A nanobody against an HTH arsR-type domain-containing protein

The target was an HTH arsR-type domain-containing protein from Bacillales: MELIQTMSEHFKLLGDKSRLTILALLREKELCVCDIVEILQMSQPSISQHLRKLKDAGLVSETRKKQWIYYSLNIGDKPHIQTVLEHIPSLKSKLDELENNKDRCC

The starting nanobody, numbered sequentially rather than by an antibody scheme, was: EVQLVESGGGLVQPGRSLTLSCAASGFKVKWGYVGWYRQAPGKQRELVAAIFGSSIEYADSVKGRFTISRDNAKNSIYLQMNSLRPEDTALYYCARSDTANYENPDVWGQGTQVTVSS

A model of the two together, with the target as the first chain:
């Protein structure tokens, strides 16, 4: 029962296009909020709210690196999330575009 | 049970190469924050190289000489060490972290000794 409850809560979070996209981006590397804003073309408050929900559910972690906060995937013990993300095609091209932008905010 | 087993250490002359291997069980290296650490006598343990997704980090002292790689099918990570120096002498560990913060790994291997001397 506890596992079904936890998985249900996780799947409700994944049922949002923005949150699912954020998780898929984080498969490759940690990202700061402004990177995610740039890729998703949404407001920073909206992205921050999504990240808070993911963090509170234990699906992402924060790390402070100098003046920036980076988010990373926290699903090593969550095979149900791993399986979902394995079905999503790579978003590496979007990350490559971001890294080629030398003026990125972080 | 999560386990990491290192192999490939030994005694080598300066300027030579060595490849370390780390076989993981109990988790998939594909979804893990895994890396190589080393501890020289009388020194603190330090990160040497780490890999997650397409992201790779190296300590400044090994950049250009060491290469970390991952084989998801064999559930293993490797450290190719070229142009070895006496300063590289250390006990080398494979370790996993819960997060991209490699400062506090939660699972360690037993270590494999690398000694670089004439």
């Amino acid at each position: 029962m506890e596992l079904i409850q936890t998985m249900s809560e996780h799947f409700k979070l994944l049922g949002d296009k923005s949150r699912l996209t954020i998780l898929a981006l984080l498969r490759e590397k940690e990202l700061c909020v402004c990177d995610i804003v740039e890729i998703l073309q949404m407001s920073q408050p909206s992205i921050s709210q999504h990240l808070r929900k993911l963090k509170d559910a234990g699906l992402v972690s924060e790390t402070r690196k100098k003046q920036w906060i980076y988010y990373s995937l926290n699903i090593g013990d969550k095979p149900h999330i791993q399986t979902v993300l394995e079905h999503i095609p790579s978003l590496k091209s979007k990350l490559d575009e971001l890294e080629n932008n030398k003026d990125r905010c972080c | 049970e999560v386990q990491l087993v290192e192999s490939g250490g030994g005694l080598v002359q300066p300027g030579r190469s060595l490849t370390l291997s780390c076989a993981a069980s109990g988790f998939k290296v594909k979804w893990g924050y895994v890396g190589w650490y080393r501890q020289a006598p009388g020194k603190q343990r330090e990160l040497v190289a780490a890999i997650f997704g397409s992201s790779i980090e190296y300590a400044d002292s090994v950049k250009g000489r060491f290469t970390i790689s991952r084989d998801n099918a064999k559930n293993s990570i490797y450290l190719q060490m070229n142009s070895l120096r006496p300063e590289d002498t250390a006990l080398y560990y494979c370790a996993r972290s819960d997060t991209a913060n490699y400062e506090n790994p939660d699972v360690w291997g037993q270590g494999t000794q690398v000694t670089v001397s004439s």

All structures and binding outcomes here were computed, not measured.

The first mutant carried A100S in CDR3 and was predicted to underperform the reference, meaning the best design so far, here the starting nanobody. The alanine had only grazed target E30 and S72, and with serine the binder could not be placed reliably. An added hydroxyl may have been costly to desolvate, but such light contacts offered no firm explanation.

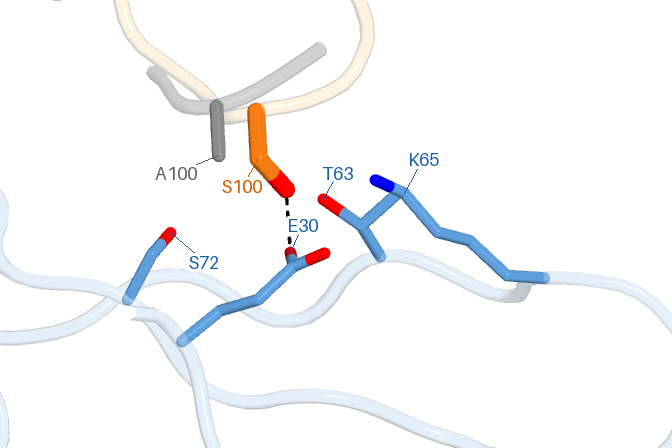
A100S beside target E30, T63, K65 and S72, with the old side chain gray, the new one orange and target residues blue. Dashes in these pictures mark polar contacts in a single prediction; the text counts only contacts that most of the models share.

For N101Q, also in CDR3, the model expected binding to fall. The asparagine had brushed target T63. Glutamine offers the same amide on a side chain longer by a methylene, yet the mutant had no dependable binding geometry. The contacts did not reveal why, and the reference was unchanged.

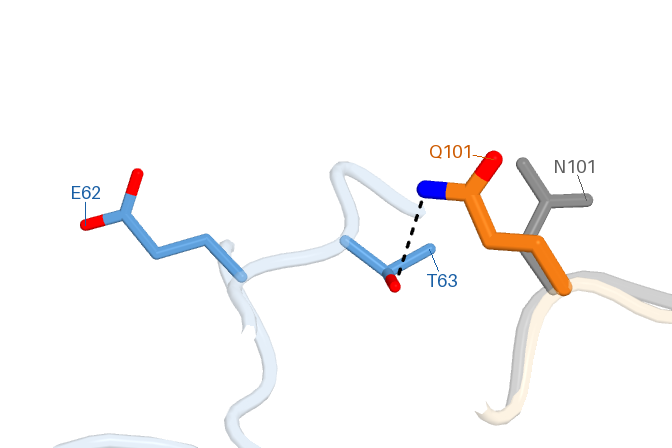
N101Q with target E62 and T63.

The K30R mutant, altered in CDR1, was predicted to be affinity-enhancing. The lysine had made glancing contact with target E86, whereas the arginine lay lightly against target R27 and E28. Arginine keeps the positive charge and spreads it over a flat group rich in hydrogen-bond donors, which may have suited this polar stretch of the target. K30R was carried forward in the new reference.

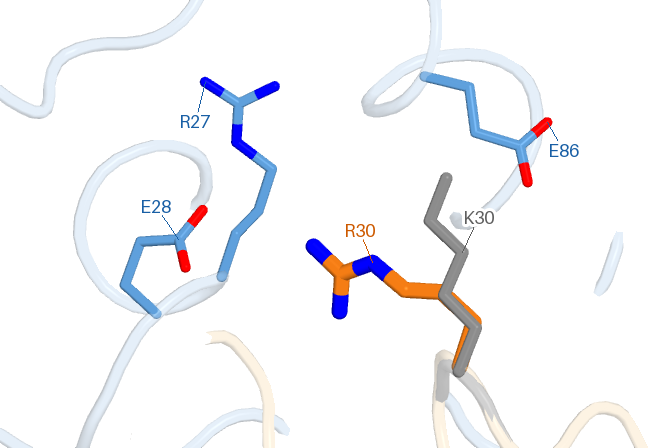
K30R with target R27, E28 and E86.

Two swaps were then made together, W31L in CDR1 and F52R in CDR2, and the predicted outcome was a steep decline in binding. The tryptophan had packed against target R27, L73, I75, Q82 and E86 and hydrogen-bonded to E86, while the phenylalanine had rested on target L73. No credible complex emerged for the mutant. Shrinking a broad aromatic surface and bringing a charge toward a leucine could each have hurt, but their effects could not be separated.

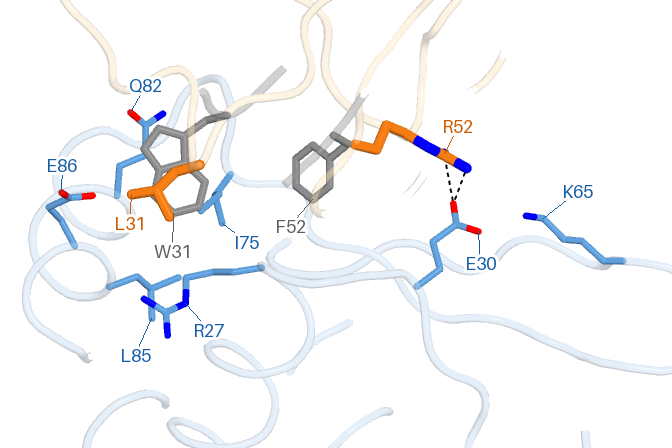
W31L and F52R with target R27, E30, K65, I75, Q82, L85 and E86.

Of the reference and the CDR1 mutant G32N, the better predicted binder was the reference, by a wide margin. The glycine had made no consistent contact with the target, and the mutant's placement was uncertain. No lost interaction accounted for this, although a new side chain might have altered how the loop sat in this particular design.

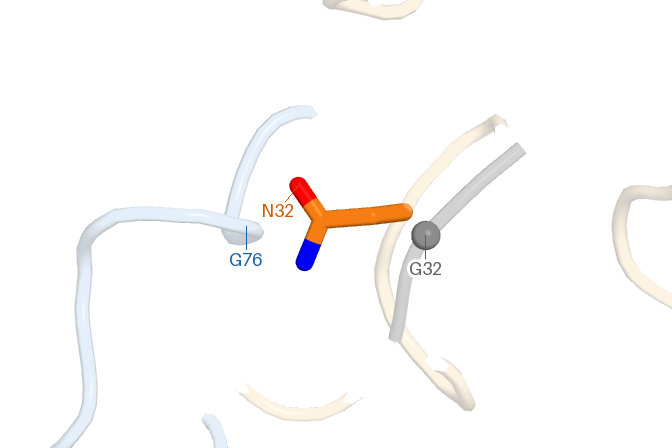
G32N with target G76.

With R30L in CDR1, predicted affinity fell sharply. The arginine had only skimmed target R27 and E28, yet the leucine mutant found no convincing fit. Since both lysine and arginine had supported a modelled complex, the position appeared to prefer a long, positively charged side chain to a branched hydrocarbon.

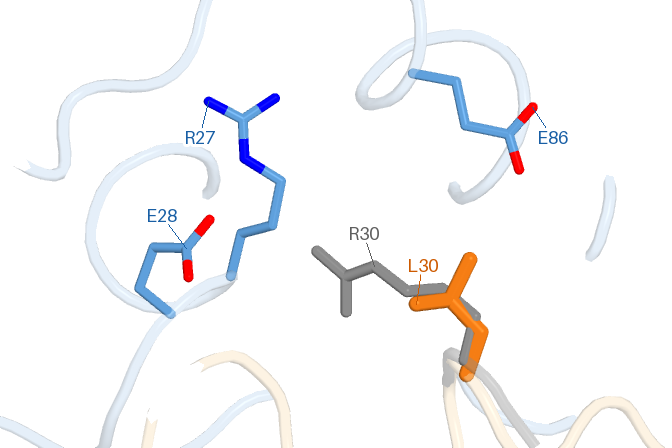
R30L with target R27, E28 and E86.

The binder carrying G53Y in CDR2 was predicted to fall far short of the reference. The glycine had been in faint contact with target R27 and E28, next to the binder's S54, which hydrogen-bonded to E28. With tyrosine there was no well-defined complex. A large ring probably left the loop unable to approach the target so closely.

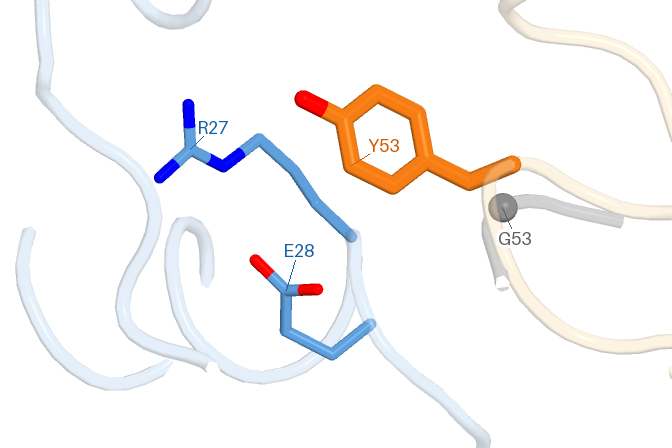
G53Y with target R27 and E28.

For Y33F in CDR1 combined with S55D in CDR2, the model expected binding to drop steeply. The tyrosine had hydrogen-bonded to the backbone of target L73. The serine had packed against target K29 and formed a main-chain hydrogen bond with target E28. The mutant could not be positioned with confidence. Phenylalanine lacks the bonding hydroxyl, and aspartate would bring negative charge near target E28 and E30, so either swap or both could have been responsible.

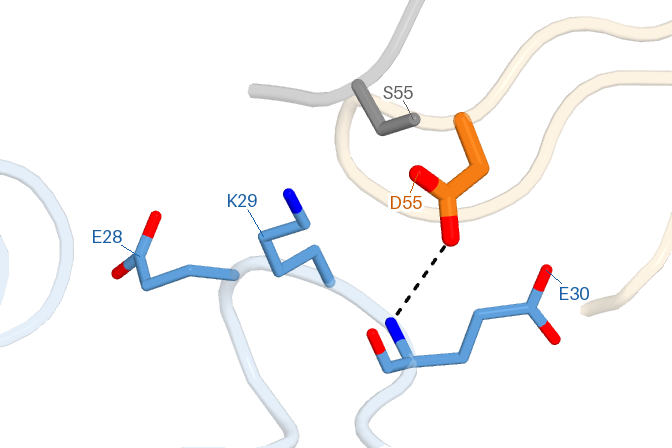
S55D with target E28, K29 and E30.

The CDR2 double mutant G53L and S55G was classed by the prediction as strongly affinity-lowering. In the reference, G53 had grazed target R27 and E28, and S55 had engaged target E28 and K29, but the mutant's contacts could not be trusted. Leucine may have crowded the approach, while glycine at position 55 would give up side-chain packing and loosen the loop. Neither effect was isolated.

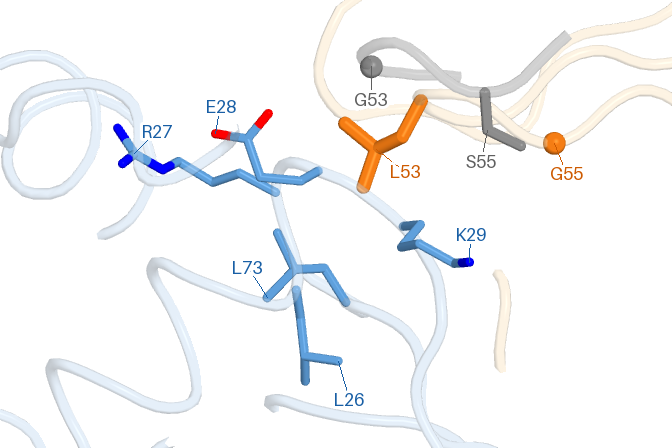
G53L and S55G with target L26, R27, E28, K29 and L73.

A single swap, W31F, was made in CDR1, and the computed result was a large loss of binding. The indole had spanned the target surface from L73 and I75 to R27, Q82 and E86, and the phenyl replacement yielded no reliable arrangement. Aromatic character alone seemed insufficient, as phenylalanine covers less area and has no ring NH to offer target E86.

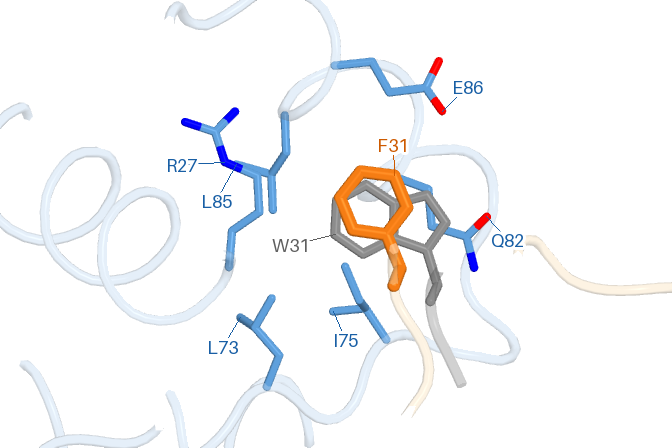
W31F with target R27, L73, I75, Q82, L85 and E86.

Between the reference and the CDR2 mutant E57K, the better predicted binder was the mutant. In the starting design the glutamate had formed a salt bridge with target K65 while lying near the like charge of target E30, but in the reference it had no persistent contact. The new lysine sat close to target K65, ordinarily a repulsive pairing, so the contacts did not explain the gain. Removing negative charge from the neighborhood of target E30 was one possible contribution. E57K joined K30R in the reference.

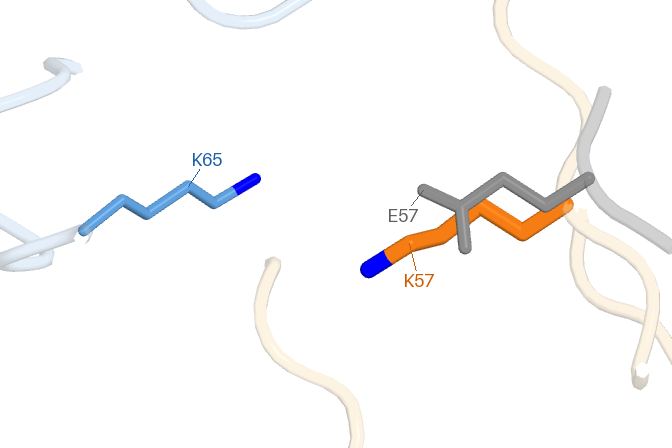
E57K with target K65.

With S54N in CDR2 and A100Y in CDR3, computed affinity dropped a long way. The serine had hydrogen-bonded to target E28 through both its main chain and its side chain, and the alanine had just reached target E30 and S72. The mutant had no settled position on the target. Both swaps enlarged small residues, and either might have disturbed a close fit.

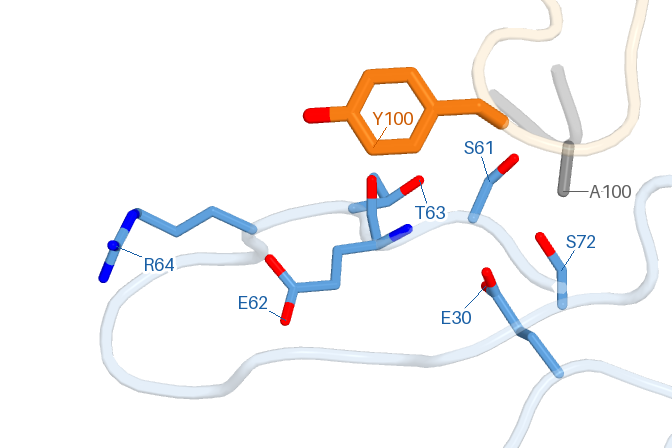
A100Y, with the mutant laid onto the earlier design's pose, beside target E30, S61, E62, T63, R64 and S72.

The binder carrying W31V in CDR1 was predicted to perform far below the reference, and its bound orientation was left in doubt. A short, branched valine could hardly reproduce the tryptophan's packing across target R27, L73, I75, Q82 and E86, and its side chain cannot hydrogen-bond. Together with W31F, this suggested that the site wanted the size and polar edge of an indole as well as hydrophobicity.

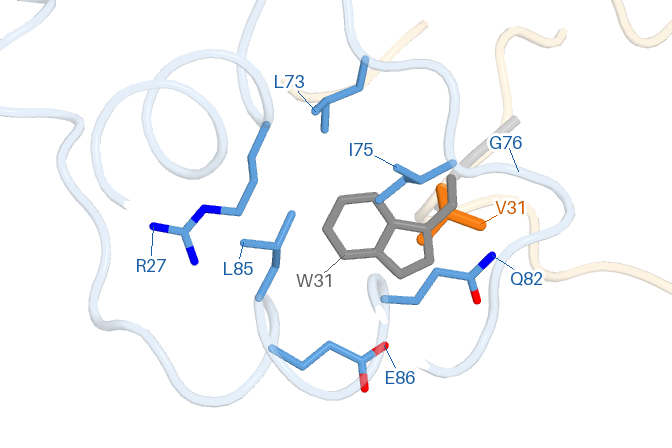
W31V, with the mutant laid onto the earlier design's pose, beside target R27, L73, I75, G76, Q82, L85 and E86.

For F52I in CDR2, the model expected binding to weaken greatly. The phenylalanine had lain against target L73, and isoleucine gave no trustworthy complex. Both side chains are nonpolar, so the difference probably lay in shape: isoleucine is bulky near the backbone and lacks the reach and flat face of a ring.

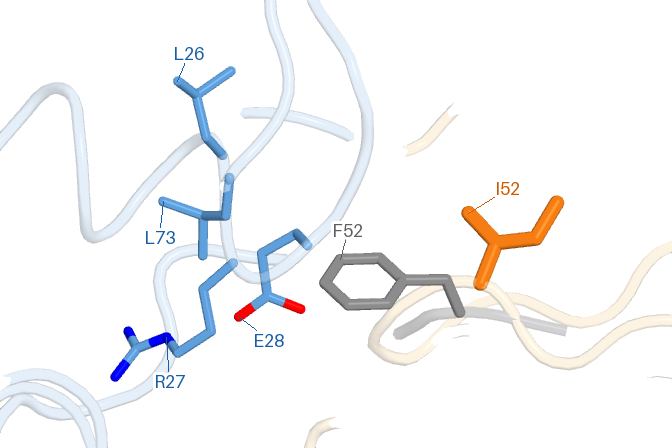
F52I with target L26, R27, E28 and L73.

The CDR2 mutant S54Y was computed to be strongly affinity-lowering. The tyrosine kept the hydrogen bonds from its main chain to target E28 and packed against target E28 and K92, but the serine's side-chain hydrogen bond to E28 was gone. The added packing apparently could not replace a hydroxyl held at a suitable distance from the glutamate.

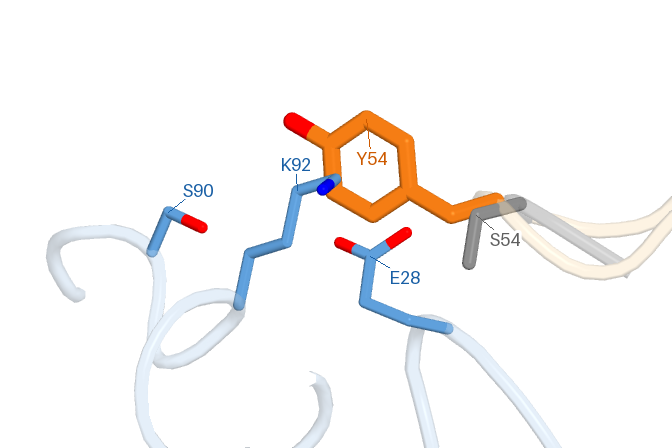
S54Y with target E28, S90 and K92.

The swap F52Y was made in CDR2, and the predicted consequence was a large decline in binding. Where phenylalanine had packed against target L73, tyrosine hydrogen-bonded to the backbones of target L26 and L73 and leaned on target K29 and S72. Elsewhere, the binder's W31 gained packing with target L85, its S54 a hydrogen bond to the backbone of target E28, and its A100 packing with target T63. However, the hydrogen bonds from W31 to target E86 and from Y33 to the backbone of target L73 were lost, and the binder's K57 no longer lay near target K65. Accommodating the hydroxyl seemed to have shifted the interface, trading away interactions worth more than those it gained.

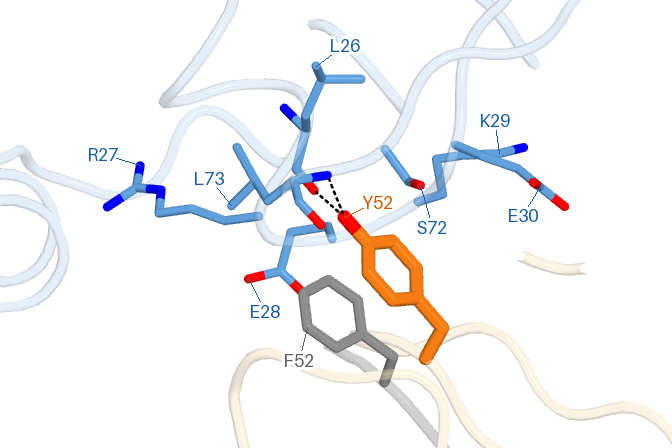
F52Y with target L26, R27, E28, K29, E30, S72 and L73.

Of the reference and the CDR2 mutant G53Q, the reference was predicted to bind far better. The glycine's light touch on target R27 and E28 gave way to a poorly determined complex. Tyrosine, glutamine and, in a double mutant, leucine had all fared badly here despite their different chemistry. This pointed to a lack of room, or to a backbone conformation that glycine adopts most easily.

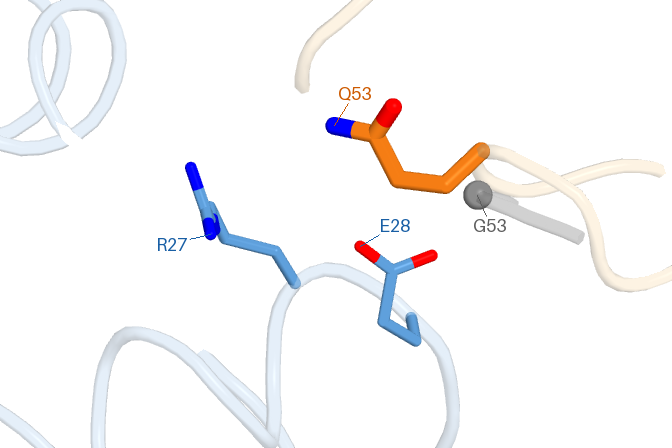
G53Q with target R27 and E28.

With G32N in CDR1 and N101Q in CDR3 together, predicted affinity rose greatly. Where glycine had lacked a steady partner, N32 packed against target G76. Where asparagine had only brushed target T63, Q101 packed against it and hydrogen-bonded to target E30, plausibly through its longer reach. The binder's W31 also gained packing with target L85. Each swap had lowered predicted binding alone, so they may have cooperated in seating the loops. Those single mutants had been made before E57K, however, and N101Q before K30R as well, so the changed background could also have mattered. Both swaps were kept.

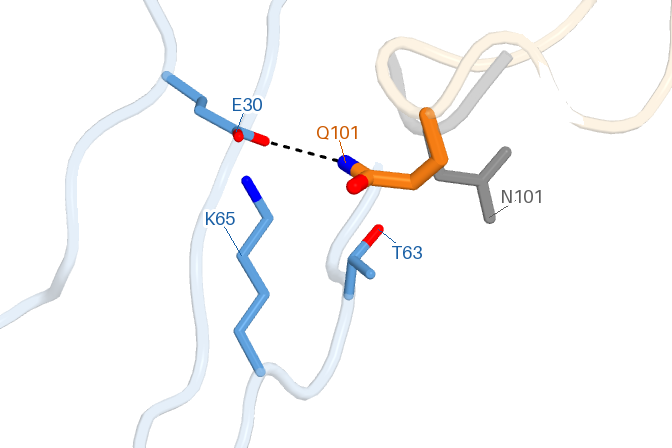
N101Q with target E30, T63 and K65.

This mutant was the best design overall. It carried K30R, G32N, E57K and N101Q, had a confidently modelled interface, and was predicted to bind far better than the starting nanobody. Its sequence was: EVQLVESGGGLVQPGRSLTLSCAASGFKVRWNYVGWYRQAPGKQRELVAAIFGSSIKYADSVKGRFTISRDNAKNSIYLQMNSLRPEDTALYYCARSDTAQYENPDVWGQGTQVTVSS

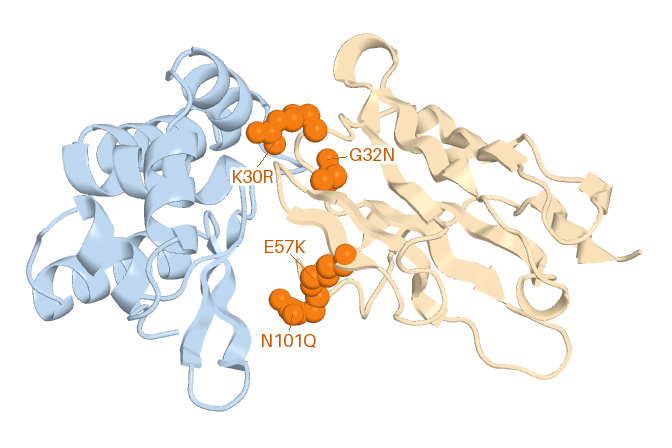
The whole final complex, with the target pale blue, the binder pale orange and the side chains changed by K30R, G32N, E57K and N101Q as orange spheres.

The predictions favored a binder that gathered aromatic side chains around target L73. Tryptophan at position 31 covered target R27, L73, I75, Q82, L85 and E86 and hydrogen-bonded to E86, phenylalanine at 52 packed against target L73, and tyrosine at 33 bonded to that residue's backbone, although it was never varied alone. Along target E28 and K29 they favored small CDR2 residues, with glycine at 53 and serines at 54 and 55, the serines pairing main chain to main chain with E28.

Around this core, the preferred binder residues were polar or positive. In the final model K28 formed a salt bridge with target E86, R30 hydrogen-bonded to the backbone of target R27, and lysine was favored over glutamate at 57 for reasons the contacts left open. Asparagine at 32, against target G76, and glutamine at 101, against target E30 and T63, were favored only when introduced together. The predictions argued against shrinking the binder's W31, giving position 53 a side chain, putting leucine at 30 or a bulky ring at 54, and replacing F52 even with residues as similar as isoleucine or tyrosine.